Q: What surface does this minibinder cover on its target, a DUF1854 domain-containing protein from Planctomycetota?

The target sequence: MDIAAFTFERDNWGRLVLKQGDGQTFVGVEPVRCFPLTDPDKEIALLDPEGKEILTLPDLTLLNPSARQMLEAELAARDFVPVIKRVLSTTNPNPPCQWSVETDRGKTRFQLESEDDVRKLGPTRVMIADSNGIRYTIPDISQLDAHSFRIVQGLV

The starting binder: MKSYRELFEEFIIDLSYLKRYNPDYFESFISVLEEAMEELEKKEFKNSSDFIEYLYRLERALRDALGGPKLNIQFRKFIRKVEEEAKSQ

Folding the sequences together gives this model.
Amino acid sequence: MDIAAFTFERDNWGRLVLKQGDGQTFVGVEPVRCFPLTDPDKEIALLDPEGKEILTLPDLTLLNPSARQMLEAELAARDFVPVIKRVLSTTNPNPPCQWSVETDRGKTRFQLESEDDVRKLGPTRVMIADSNGIRYTIPDISQLDAHSFRIVQGLV
Amino acid sequence: MKSYRELFEEFIIDLSYLKRYNPDYFESFISVLEEAMEELEKKEFKNSSDFIEYLYRLERALRDALGGPKLNIQFRKFIRKVEEEAKSQ
């Protein structure tokens, strides 16, 4: 299976179409991140319209750049988790408090109820759950500005 | 090596996005998983094969009762991840 040869396109009805290198075509493909928070680029399942597994990509980075961009756009429309880029301010150093953040989807504010709602999911990856159960991720806390890093590091 | 509890907690974390799509379905599903988590604290697994067999039985029970195609594939891939980690030990 040559994953680098895969292409994705949309048909006239907006359905996602997978075309493999041998010309085999699947219409109405639904992509699923199997580990959307803990390992988001691994195990991307491709389901048919009836929910059956067509195949699973071991790693999203195996796709050629244009196919990857198309599939990432489809995943973002379905199962996207906001990425925090900066913590702009907090109403208190420790929860319960309100965070004002900049994300890849724009600026937002949310309530944190407990320090337990800020969790380390890997060496540098952090997940934040707000009081409404909405999840945010920081893929690498070492890439944060110094102010944001101090706030996050103090809670993990 | 992560504990069986830690692996299962990561699986629950990866399902949390379901709350956005169907909160009632998510609450029903997560309460069953939380009961399984409490059971996991009591169980003594002899080896990784014993834990993996438990996961397969849980997956079948949940698939038959609550399952949808996205949840089913996520659960099976979680079990595969546990199997692969067990092989690297």

A: Binder helix 1 lies along the target's F35 to T38 loop, while helix 4 meets target C34, F35 and a patch including A45, E53 and T56. All structures and binding outcomes here come from computation, not experiment. Each step modifies the working design, the best so far.

Q: What does F78D in helix 4 do?

A: It ranks far worse. Binder F78 only grazes target F35, yet the variant has no reliable placement. The ring may support the binder's own core, where a charge would fit poorly.

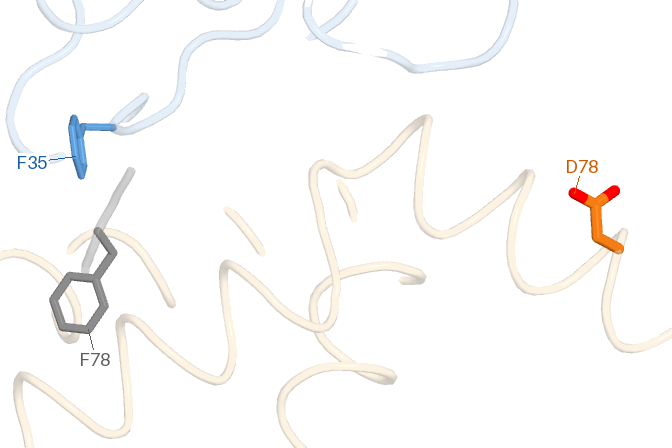
F78D beside target F35, with the old side chain gray, the new one orange and the target blue. Only one of the repeated predictions is pictured each time, with dashes for its possible hydrogen bonds; the description keeps to bonds found in a majority of the models.

Q: And E27V with I30L, in helix 2?

A: The pair is predicted to be very harmful. Neither original residue steadily touches the target, so contacts do not explain why the docking becomes uncertain.

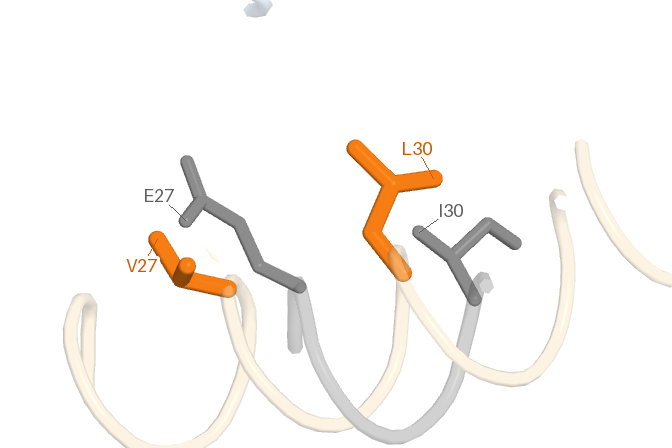
E27V and I30L, with no target residue close enough to draw.

Q: How about D14E in helix 1 with Q74V in helix 4?

A: The calculation strongly disfavors them and finds no dependable arrangement. Binder D14 nestles against target F35, P36 and T38, hydrogen bonding to the L37 and T38 backbone and the T38 side chain. Binder Q74 bonds to the target C34 backbone. Glutamate may be too long, and valine has no polar group, but either could be responsible.

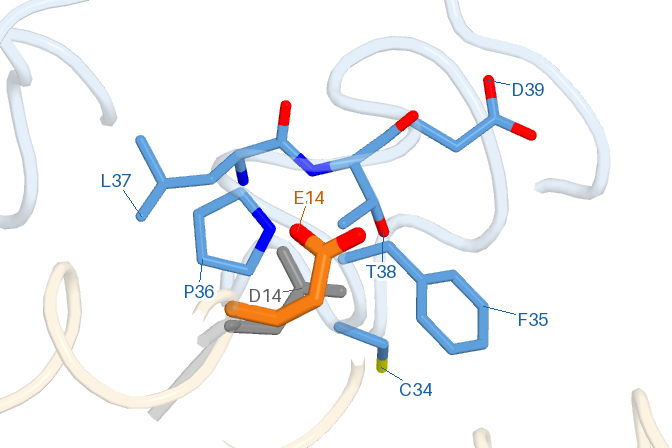
D14E against target residues C34 to D39.

Q: What happens with P69K in helix 4?

A: It is expected to be a much weaker binder, with no clear placement. Binder P69 rests on target G51, and a long, flexible lysine may fit there less well than the compact ring.

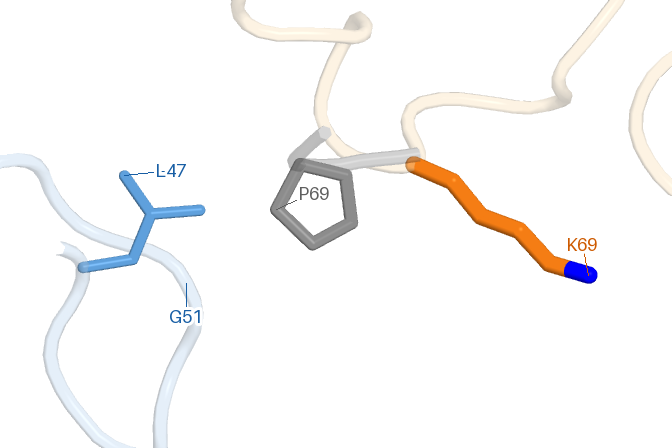
P69K near target L47 and G51.

Q: What of R20G in helix 1 plus K70P in helix 4?

A: They rank far worse, and the docking is unresolved. Binder R20 originally bonds to the target F80 backbone, while K70 leans on target E30 and V32. Both replacements remove reach and could destabilize their helices.

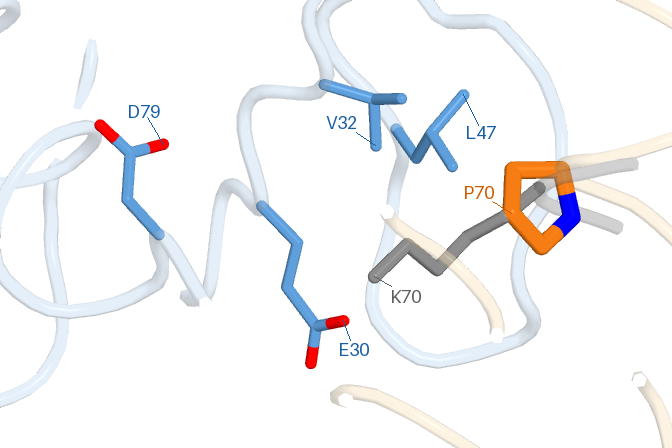
K70P near target E30, V32, L47 and D79.

Q: Does K19G in helix 1 matter?

A: It is predicted to be harmless, without gain, and is not kept. Either residue only skims the target. The binder shifts, adding contacts with target L121, R135 and V81 while losing the V32 contact and C34 backbone bond, perhaps an even trade.

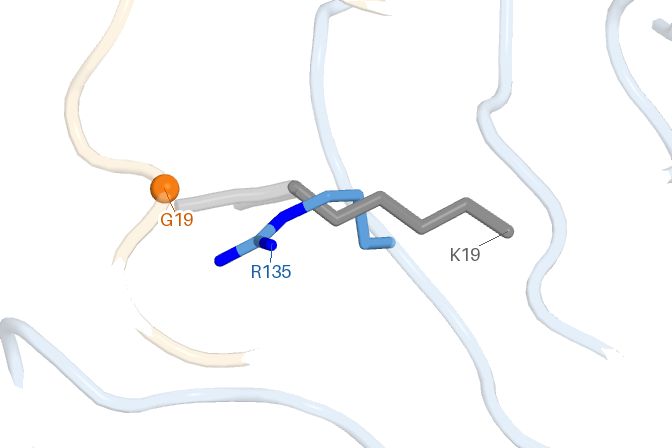
K19G beside target R135.

Q: How does R20N fare with K77L in helix 4?

A: The combination is predicted to be very harmful. Binder N20 keeps the bond to target F80 and adds contacts with I134 and R135. Binder L77 still touches target C34 and T56, but loses lysine's salt bridge to E53 and hydrogen bond to T56. Those losses are a plausible cause, though binder E10 also leaves target T38.

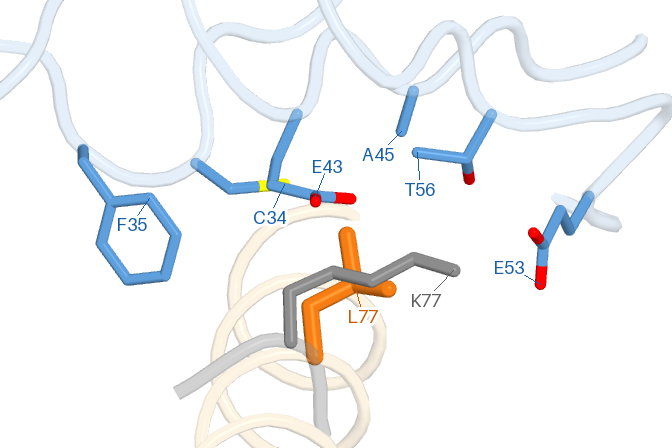
K77L among target C34, E53 and T56.

Q: And Q74V alone?

A: It ranks worse. Valine touches target C34 but cannot replace glutamine's bond to its backbone, and the binder shifts. The drop is smaller than with D14E included, suggesting that D14E adds its own harm.

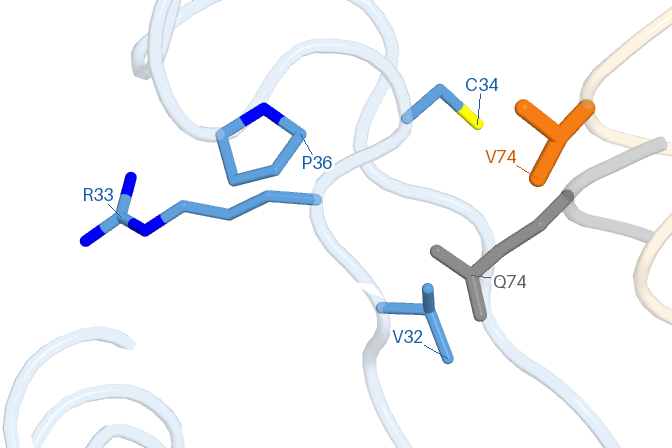
Q74V near target V32, R33, C34 and P36.

Q: What about D14Y with K81M in helix 4?

A: They are heavily disfavored by the calculation, leaving no trustworthy complex. Tyrosine probably cannot reproduce aspartate's bonds to the target loop, though replacing binder K81, which lies against target F35, may contribute.

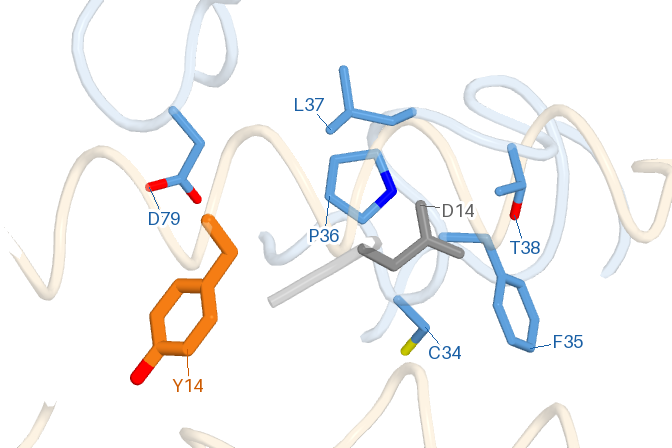
D14Y against target C34 to T38 and D79.

Q: What does K77F do?

A: A much weaker binder is expected, and its position is uncertain. A bulky ring cannot supply lysine's polar links to target E53 and T56, which suggests that packing alone is insufficient here.

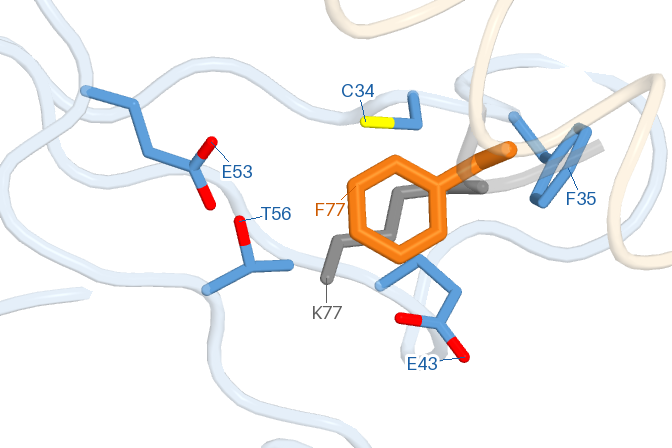
K77F near target C34, F35, E53 and T56.

Q: And K43G, in a binder loop?

A: It ranks better and joins the working design. Neither residue holds a contact with the target, so the interface offers no explanation. Glycine might ease the loop's turn.

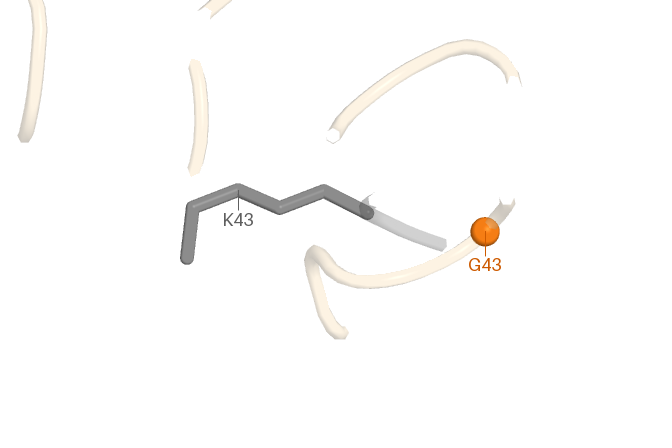
K43G, with no target residue within drawing range.

Q: How do I73V and K77H, both in helix 4, compare?

A: They rank about level with the working design and are not adopted. Binder V73 keeps target A45 but trades C34 and E53 for V32 and L47. Binder H77 hydrogen bonds to target E43, E53 and T56, possibly compensating for the lost salt bridge.

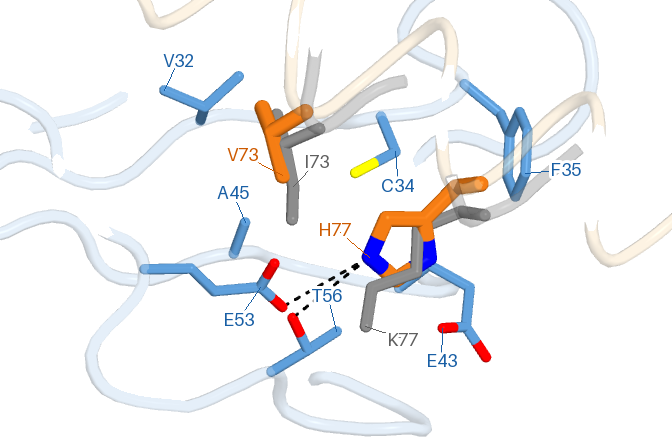
I73V and K77H near target V32, E43, A45, E53 and T56.

Q: What if I73V comes with K77E?

A: That ranks far worse. Binder V73 retains isoleucine's partners, but E77 loses the salt bridge and hydrogen bond and sits near target E43 and E53. Only position 77 differs from the previous step, pointing to repulsion between acids.

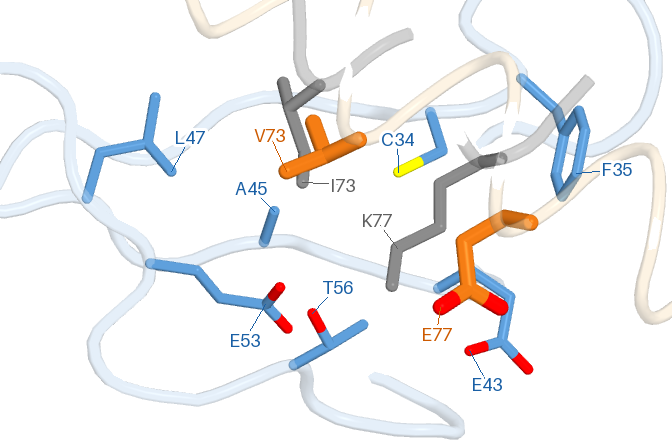
I73V and K77E near target E43, A45 and E53.

Q: And K19M with K77H?

A: This pair is predicted to be harmful. Binder position 19 has no lasting contact before or after, and H77 again bonds to target E43, E53 and T56. Binder Y17 gains target L37 and D79, but I73 loses target C34 and A45, and E10 loses target T38. Neither substitution can be blamed separately.

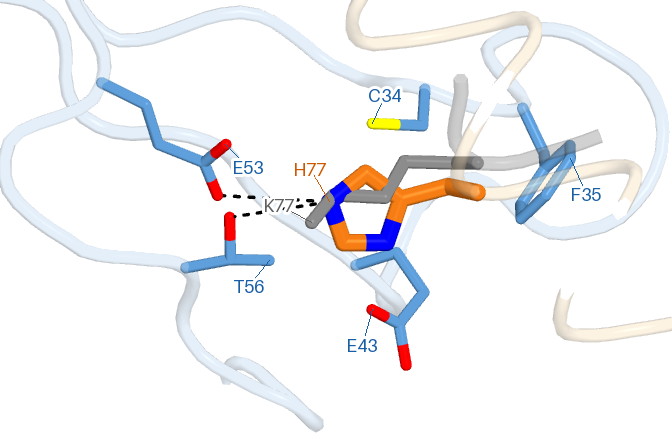
K77H among target E43, E53 and T56.

Q: What comes of L33S in helix 2 with K81R?

A: The calculation favors them, and both enter the working design. Binder position 33 stays off the interface. Binder R81 preserves the contact with target F35 and adds a salt bridge to D39, while binder F11 now also meets F35. Arginine's longer reach may explain the gain, but S33 could contribute.

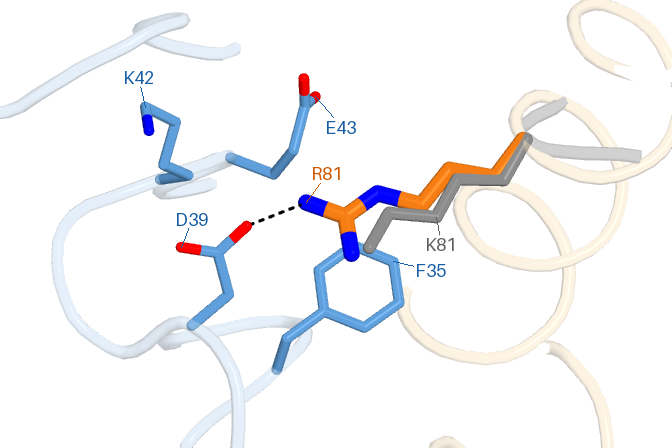
K81R near target F35, D39, K42 and E43.

Q: What about L71A with R81M, in helix 4?

A: The variant is expected to bind much more weakly and cannot be placed reliably. In the working design, L71 touches target R105 and R81 pairs with target D39. Alanine offers less surface and methionine no charge, so both may matter.

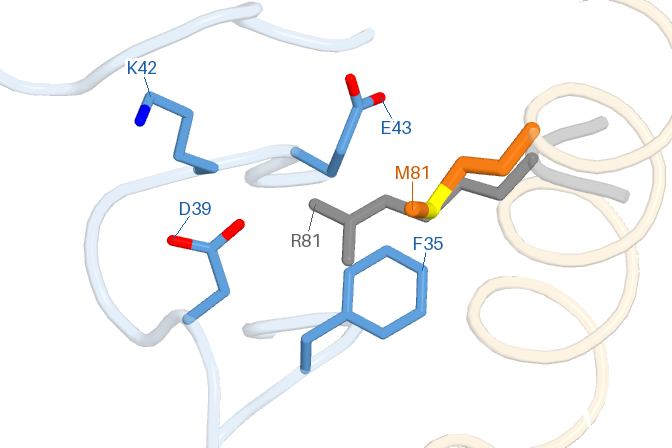
R81M beside target F35 and D39.

Q: Does A65V in helix 3 change anything?

A: It is predicted to be harmless but no better, so alanine stays. Neither side chain engages the target consistently.

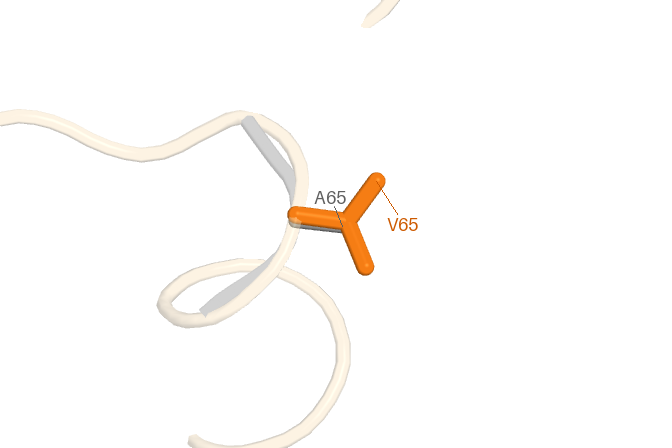
A65V, with no target residue near enough to show.

Q: And Y21D in helix 1 with P69V?

A: They rank worse. Binder Y21 lies against target F80, P82 and I134 and hydrogen bonds with F80 and T108, whereas aspartate keeps none of this. Binder V69 retains target G51 but loses D104, and binder I73 leaves target A45 and E53. Removing a ring from a hydrophobic patch is a likely cost, though it is not isolated.

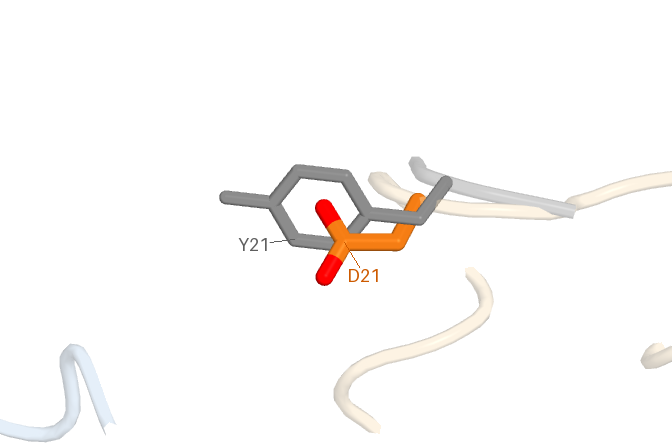
Y21D, with no target residue close enough to appear.

Q: Which design is best overall?

A: The one carrying L33S, K43G and K81R, which ranks far better than the start and has a confidently predicted interface.

Its sequence: MKSYRELFEEFIIDLSYLKRYNPDYFESFISVSEEAMEELEKGEFKNSSDFIEYLYRLERALRDALGGPKLNIQFRKFIRRVEEEAKSQ

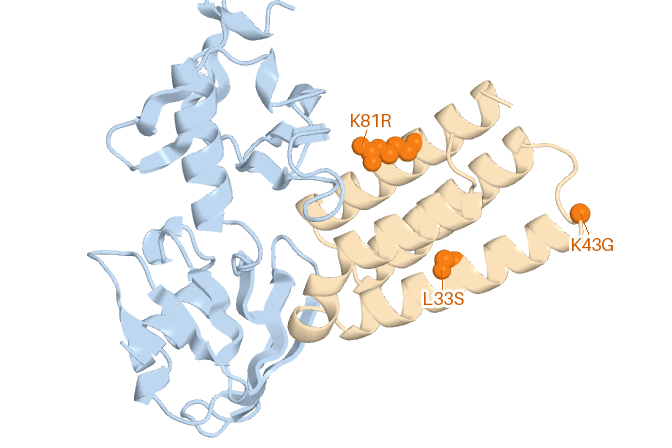
The final complex, with the target pale blue, the binder pale orange and the substituted side chains as orange spheres.

Q: What does this target want from a binder?

A: The predictions favor a short acid at binder position 14 to bond with the target's L37 and T38, and glutamine at 74 to reach the target C34 backbone. Position 77 suits a hydrogen bond donor facing target E53 and T56: lysine, or histidine when accompanied by V73. Arginine at 81, favored together with S33, spans target F35 and D39.

Around these polar anchors, the modelled interface uses an aromatic ring at 21, compact proline at 69 and aliphatic side chains at 13, 71 and 73. Away from it, glycine is favored at 43. The predictions argue against acidic or purely hydrophobic residues at 77, valine at 74, lysine at 69 and aspartate at 78, and, from paired substitutions only, against larger residues at 14 and helix breakers at 20 and 70.